# Shaping a minibinder against UPF0248 protein PH1212.1

The target, UPF0248 protein PH1212.1: MRKGTVKEVLAKIKYDPRENENDYYLIIEHRGDYGNVKKIPVNLIELGHGYFFVGETQIPYHRILKVVRKDGRVIWESRKIRK

The starting minibinder, 63 residues long: QNRMSRMISATFALVDKNNVSRALRKELMSIMFTEFSKGPLSEREQRELLRRFRRMIEAEKAQ

This is the structural model for those sequences.
Amino acid sequence: MRKGTVKEVLAKIKYDPRENENDYYLIIEHRGDYGNVKKIPVNLIELGHGYFFVGETQIPYHRILKVVRKDGRVIWESRKIRK
Amino acid sequence: QNRMSRMISATFALVDKNNVSRALRKELMSIMFTEFSKGPLSEREQRELLRRFRRMIEAEKAQ
């Protein structure tokens, strides 16, 4: 069963005092090219309502494909890439 | 869980609606997760927490 939306997962990672945001990174779509993905450490993002920020750049949450622990464990995965 | 999910969404909506600083946004979210780490919040407790958040936001606006 899904553990909730990606926003809820990220909110827990960034704001729950029992979590360390430095242990996680995102895999996101790069310009709609399915073969091109970008890896962004979670400690570099800020969360908004419909999008997140990397510096001044706004990225919609739906661009996120996976949320991954640095040990390799995938903790959230988009339904559009689930297999 | 549905209650935490609704509270997260409500807090983000409040923050975005009021153009809250990034520092206060982090503080409000941290408080929310700290309270949920102690156990589930009742509907009344959630409403009280949101009222507290609104007061903190109004205090920032007054500066």

The target site included a helical stretch bearing Lys7, Glu8, Ala11, Lys12 and Tyr15, flanked by the loop residues Thr5, Asp16, Pro17 and Arg18. A loop from Glu46 to Gly50 and the helical Tyr61 completed it. All structures and effects on binding here were computed rather than measured, and may be mistaken.

Each design introduced replacements into the best binder so far, called the working design. Initially this was the starting sequence, which could not be placed reliably on the target.

## The binder's first helix and neighbouring positions

The first design combined p.Phe12Asp and p.Asp16Thr, and predicted affinity decreased. Helix 1 exchanged an aromatic ring for a charge and lost a charge one turn later, but without a dependable binding geometry, no contact could explain the result.

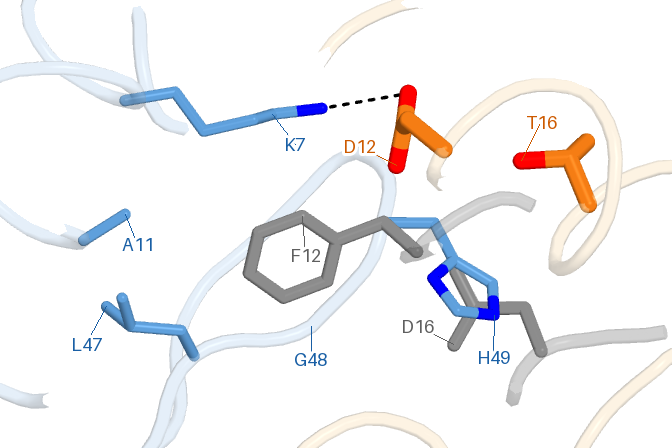
Binder replacements p.Phe12Asp and p.Asp16Thr, with old side chains gray, new ones orange, and target residues including Lys7, Leu47 and His49 blue. The close-ups each come from a single predicted structure, whose polar contacts are dashed; the discussion ignores those that don't recur across predictions.

Predicted affinity also fell with p.Phe12Tyr, p.Asp16Glu and p.Arg22Glu. Two conservative changes in helix 1 accompanied a charge reversal in helix 2, and the binder's placement remained uncertain.

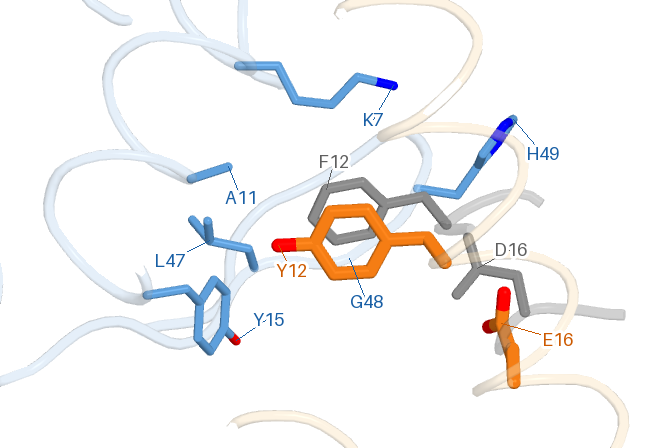
p.Phe12Tyr and p.Asp16Glu with target Lys7, Tyr15 and His49.

Pairing p.Ile8Asn with p.Arg22Leu lowered predicted affinity. Binder position 8 became polar and position 22 hydrophobic, again with no trustworthy interface to interpret.

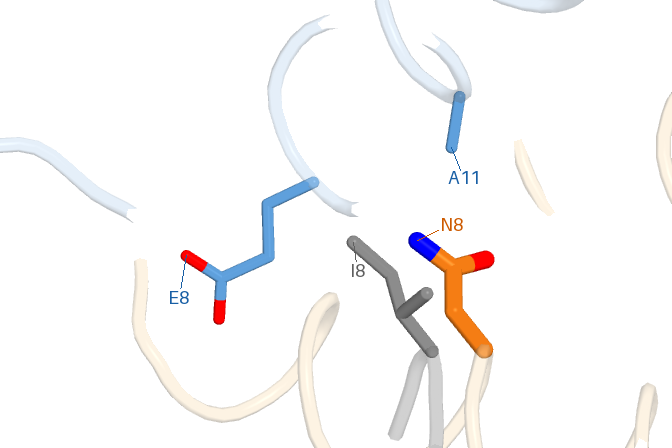
p.Ile8Asn with target Glu8 and Ala11.

With p.Phe12Tyr, p.Asp16Ser and p.Ser37Thr, predicted affinity decreased. Each new side chain offered a hydroxyl group, but the model was too uncertain to assign partners.

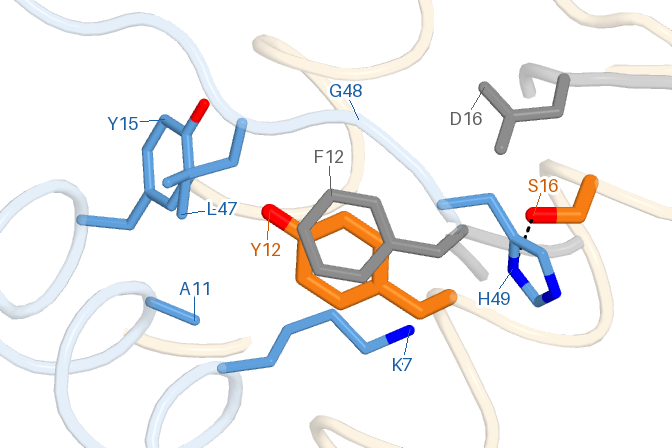
p.Phe12Tyr and p.Asp16Ser with target Tyr15 and Leu47 to His49.

The combination of p.Ser5Lys, p.Ile8Val and p.Phe12Tyr reduced predicted affinity, and the docking stayed unresolved. Binder Tyr12 had never been tried alone, so its own effect was unknown. The starting sequence remained the working design.

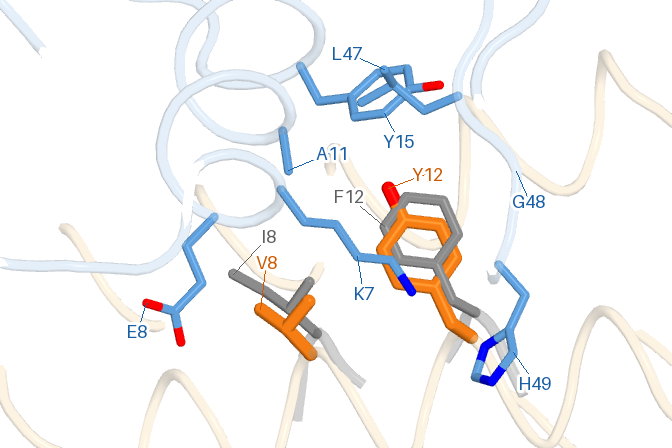
p.Phe12Tyr and p.Ile8Val with target Lys7, Glu8, Ala11 and His49.

## Around target Tyr15 and Glu46

In helix 2, p.Lys26Arg and p.Met29Trp left predicted affinity essentially unchanged. Contacts could now be read: binder Arg26 lay against target Tyr15 and formed a salt bridge with Glu46, while binder Trp29 covered target Ala11 and Tyr15. A defined interface did not by itself mean improvement, and neither replacement was kept.

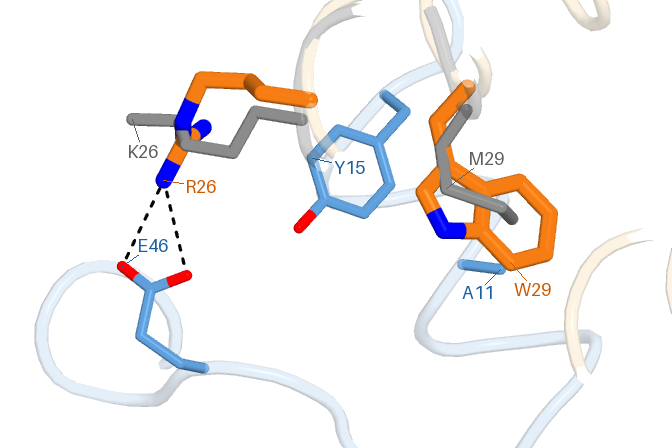
p.Lys26Arg and p.Met29Trp with target Ala11, Tyr15 and Glu46.

Next came p.Ser9Asp, p.Met29Phe and p.Ser37Ala, and predicted affinity increased greatly. Binder Asp9 formed a salt bridge with target Lys7, binder Phe29 rested on target Tyr15, and binder Ala37 grazed target Arg18. A charge pair on one helix and hydrophobic packing on the other plausibly anchored the binder together. This became the working design.

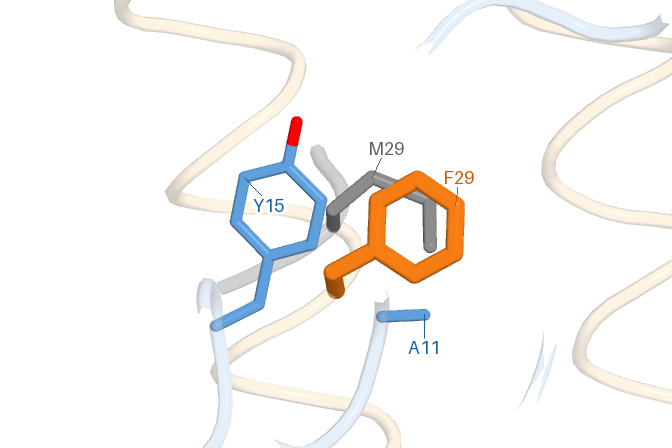
p.Met29Phe with target Ala11 and Tyr15.

Adding p.Phe12Leu and p.Arg25Lys raised predicted affinity sharply. Binder Leu12 retained the ring's contacts with target Lys7, Leu47, Gly48 and His49, while target Ala11 passed to binder Ile8. Binder Lys25 preserved the salt bridge to target Glu46 and the hydrogen bond to the Leu47 backbone, and also reached Tyr15. Binder Met4 and Ala13 gained packing against target Lys12 and His49, respectively, suggesting that the smaller side chains let helix 1 settle closer. Both replacements were carried forward.

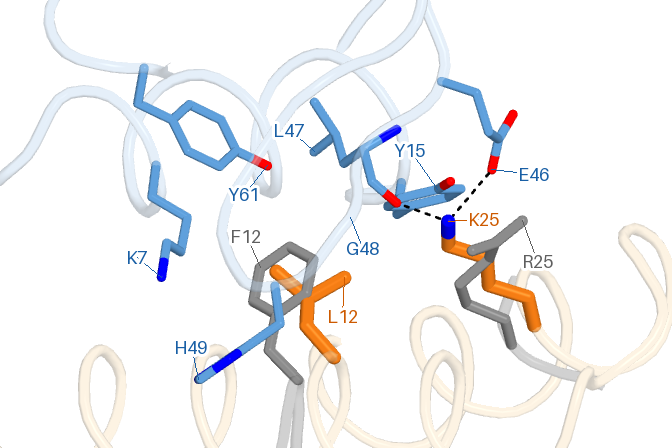
p.Phe12Leu and p.Arg25Lys with target Lys7, Tyr15 and Glu46 to His49.

A design carrying p.Asn2Ser, p.Ser30Ala and p.Glu45Asp increased predicted affinity. Ser2, in the binder's N-terminal loop, gained a hydrogen bond to target Glu8. Binder Ala30 only brushed target Tyr15 and Pro17, as serine had, and position 45 in helix 3 still made no lasting contact. The new bond or alanine's preference for helices may have helped. All three entered the working design.

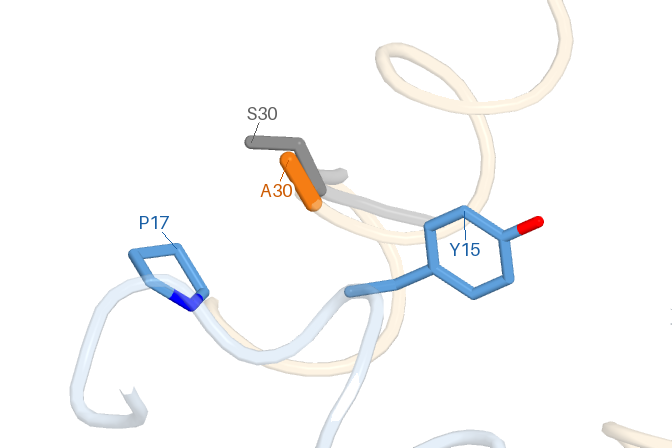
p.Ser30Ala with target Tyr15 and Pro17.

Predicted affinity held about level after p.Arg3Ser, p.Arg22Pro and p.Met56Glu. Proline removed binder Arg22's salt bridge to target Glu46, while binder Lys25 picked up packing on target Tyr15, a contact that came and went between models. Binder positions 3 and 56 had no steady partner before or after. The design was set aside.

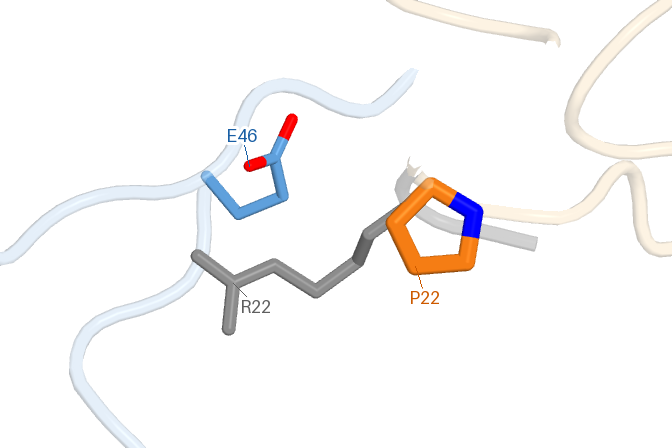
p.Arg22Pro with target Glu46.

Together, p.Ile8Val, p.Lys25Phe and p.Phe29Met caused a large decrease in predicted affinity. Binder Phe25 touched target Tyr15 but could supply neither lysine's salt bridge to Glu46 nor its hydrogen bond to Leu47, a likely cost. Binder Val8 kept isoleucine's partners, and binder Met29 met target Ala11 as well as Tyr15. Elsewhere, binder Ser5 engaged target Thr5 and Glu8, while binder Met4 left target Lys12.

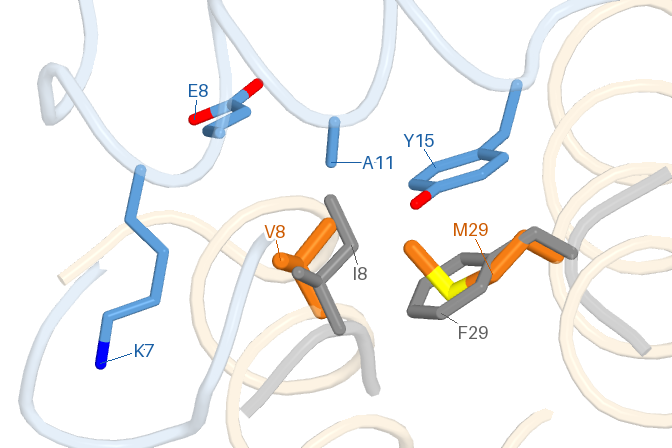
p.Ile8Val and p.Phe29Met with target Lys7, Glu8, Ala11 and Tyr15.

When p.Arg3Ser and p.Arg22Pro were tried as a pair, predicted affinity hardly moved, and the working design stood. Binder position 3 stayed out of contact, and position 22 again lost its bridge to target Glu46. That bridge appeared dispensable, perhaps because binder Lys25 paired with the same carboxylate.

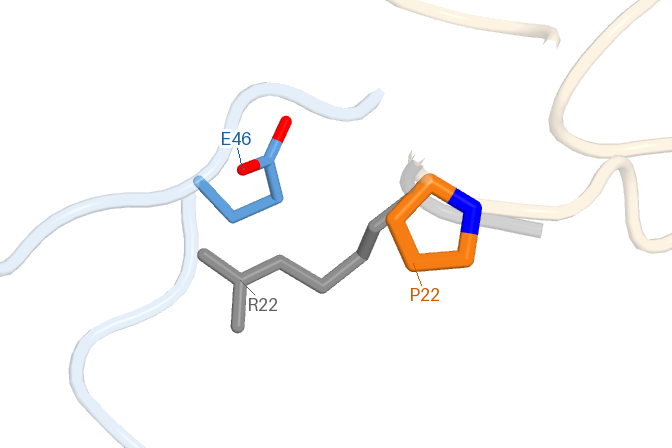
Binder replacement p.Arg22Pro, shown with the target's Glu46.

## The target's His49 loop and Pro17 edge

Predicted affinity dropped steeply with p.Leu12Thr, p.Ala13Gly and p.Arg22Glu. Binder Thr12 hydrogen-bonded to target Lys7 but lost leucine's packing on Leu47, Gly48 and His49. Binder Gly13 scarcely reached target His49, and binder Met4 lost target Lys12. Binder Glu22 also put a negative charge beside target Glu46, which may have cost more than simply removing the salt bridge.

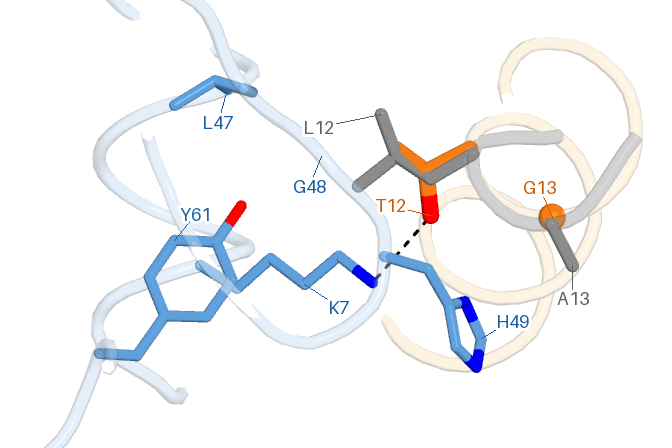
p.Leu12Thr and p.Ala13Gly with target Lys7, Leu47 to His49, and Tyr61.

The replacements p.Ser2Arg, p.Ala30Met and p.Thr34Asp decreased predicted affinity. Binder Arg2 gave up serine's hydrogen bond to target Glu8, and binder Asp34 only skimmed target Pro17 and Arg18. Binder Met30 gained packing on target Pro17, and binder Asp9 a hydrogen bond to target His49, so the contacts offered no clear explanation.

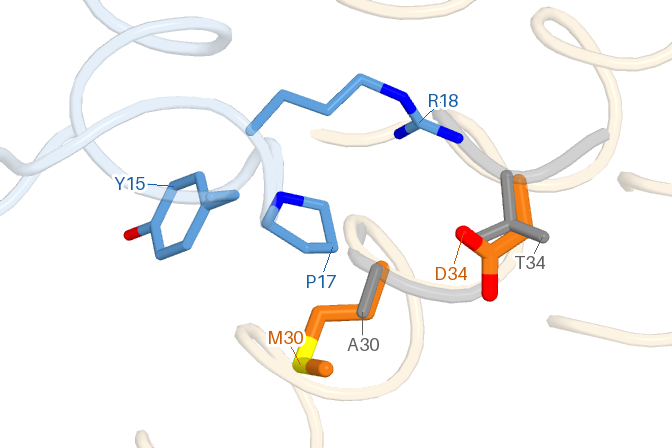
p.Ala30Met and p.Thr34Asp with target Tyr15, Pro17 and Arg18.

Introducing p.Ser5Ala, p.Phe29Asn and p.Phe33Tyr lowered predicted affinity greatly. Binder Asn29 still met target Tyr15, though a polar amide probably suited that ring less than a hydrophobic group did. Binder Tyr33 kept contact with target Ala11, Lys12, Tyr15 and Asp16 and added a hydrogen bond to the Lys12 backbone, while binder Ala5 leaned on target Glu8. However, binder Lys25 lost its salt bridge and binder Met4 its packing, leaving several possible causes.

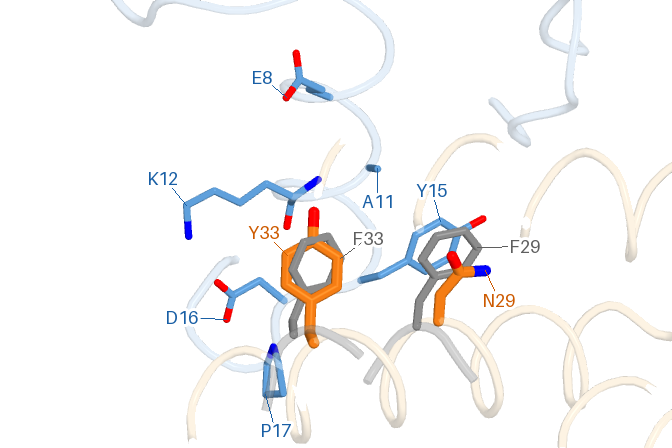
p.Phe33Tyr and p.Phe29Asn with target Ala11, Lys12, Tyr15 and Asp16.

The pair p.Ala13Tyr and p.Thr34Trp made no appreciable difference to predicted affinity and was not retained. Binder Tyr13 lay against target His49 as alanine had, and binder Trp34 lost threonine's faint contact with target Pro17. The extra bulk found no new partners.

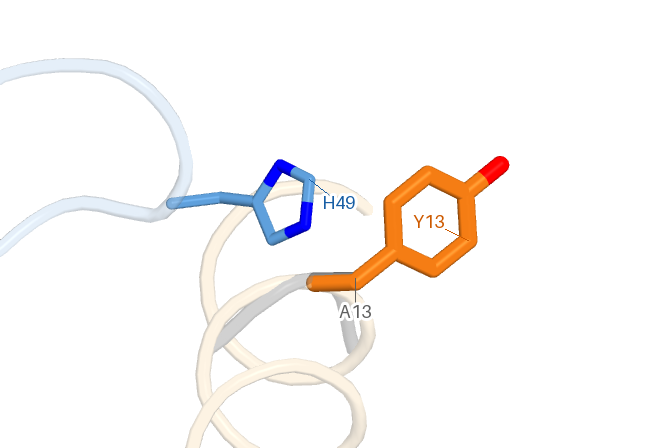
p.Ala13Tyr with target His49.

With p.Leu12Phe, p.Val15Ala and p.Lys25Arg, predicted affinity decreased markedly. Binder Phe12 added contacts with target Ala11 and Tyr15, but binder Ala13 lost target His49. Binder Arg25 touched target Tyr15 and kept the Leu47 hydrogen bond, yet no longer bridged to Glu46. Since binder position 15 remained off the interface, the result reinforced the apparent preference for Leu12 and Lys25 as a pair.

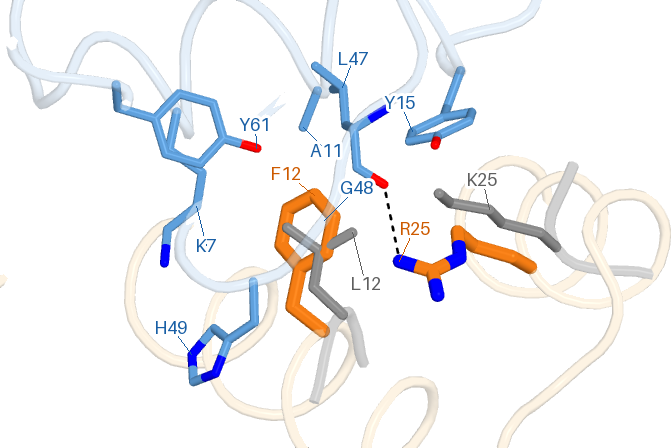
p.Leu12Phe and p.Lys25Arg with target Ala11, Tyr15 and Leu47 to His49.

Combining p.Ser5Asp, p.Asp16Leu and p.Lys26Gln brought a large fall in predicted affinity. Binder Leu16 touched target Gly48 and His49 but lacked aspartate's hydrogen bond to the His49 backbone. Binder Leu12 lost both those target residues and binder Ala13 lost His49, suggesting that the bond had helped hold the loop close. Binder Asp5 hydrogen-bonded to target Thr5 but approached the like-charged Glu8, while binder Gln26 packed more fully on target Tyr15.

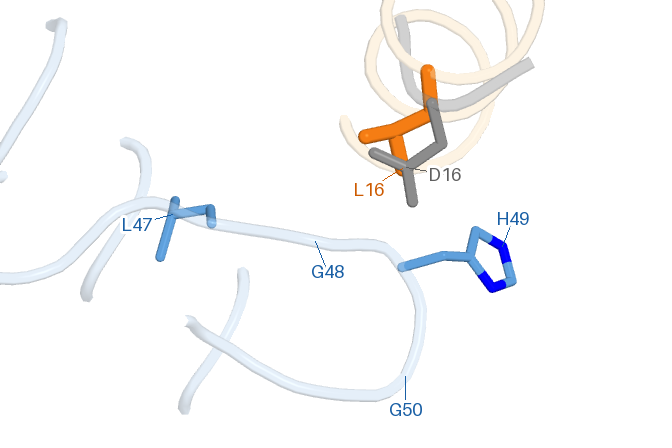
p.Asp16Leu with target Leu47, Gly48, His49 and Gly50.

After p.Val15Ala, p.Phe29Leu and p.Met56Glu, predicted affinity increased. Binder Leu29 maintained the packing against target Tyr15, so an aromatic partner seemed unnecessary, and binder Arg22 gained packing on target Glu46. Binder positions 15 and 56 had no steady target contacts before or after, making Leu29 a plausible but unproven source of the gain. All three were kept.

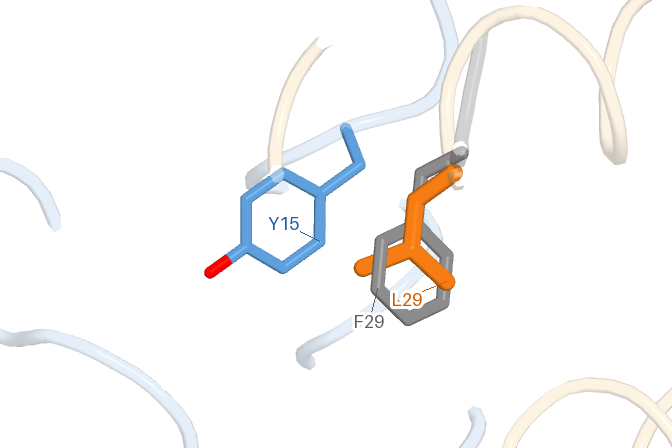
p.Phe29Leu with target Tyr15.

## The whole interface

That last design was the best overall, with predicted affinity far above that of the start: QSRMSRMIDATLALADKNNVSRALKKELLAIMFTEFAKGPLSERDQRELLRRFRREIEAEKAQ

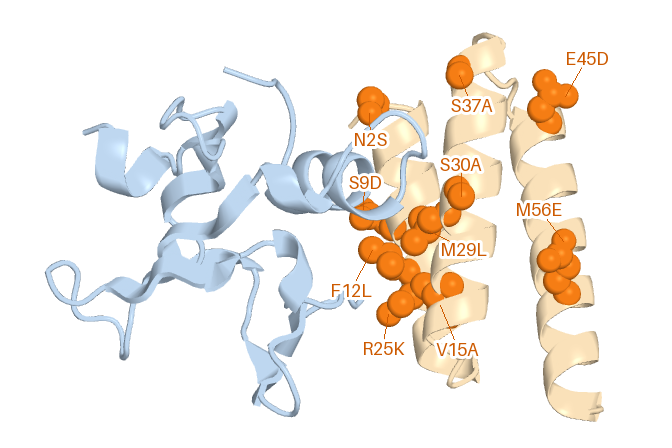
The final complex, with the target pale blue, the binder pale orange, and side chains that differ from the start as orange spheres.

The predictions favored a binder that engaged this target with two helices. On helix 1, hydrophobic Met4 and Ile8 covered the target helix, acidic Asp9 paired with target Lys7, and medium-sized Leu12 fitted against the target's His49 loop alongside Ala13. Binder Asp16 accepted a hydrogen bond from that loop's backbone. On helix 2, Lys25 supplied a positive charge for target Glu46 and a donor for the Leu47 backbone. Binder Lys26 and the hydrophobic Leu29 and Phe33 surrounded target Tyr15, and small binder Ala30 met target Pro17. Binder Arg22's salt bridge appeared optional.

Because replacements always came in groups, what to avoid remained an inference. The predictions disfavored designs with aromatic or polar residues at binder position 12, a polar amide at 29, loss of Asp16 or Lys25, or acids facing target Glu8 and Glu46. They favored moderately sized hydrophobic side chains, framed by complementary charges and hydrogen bonds to the target's backbone.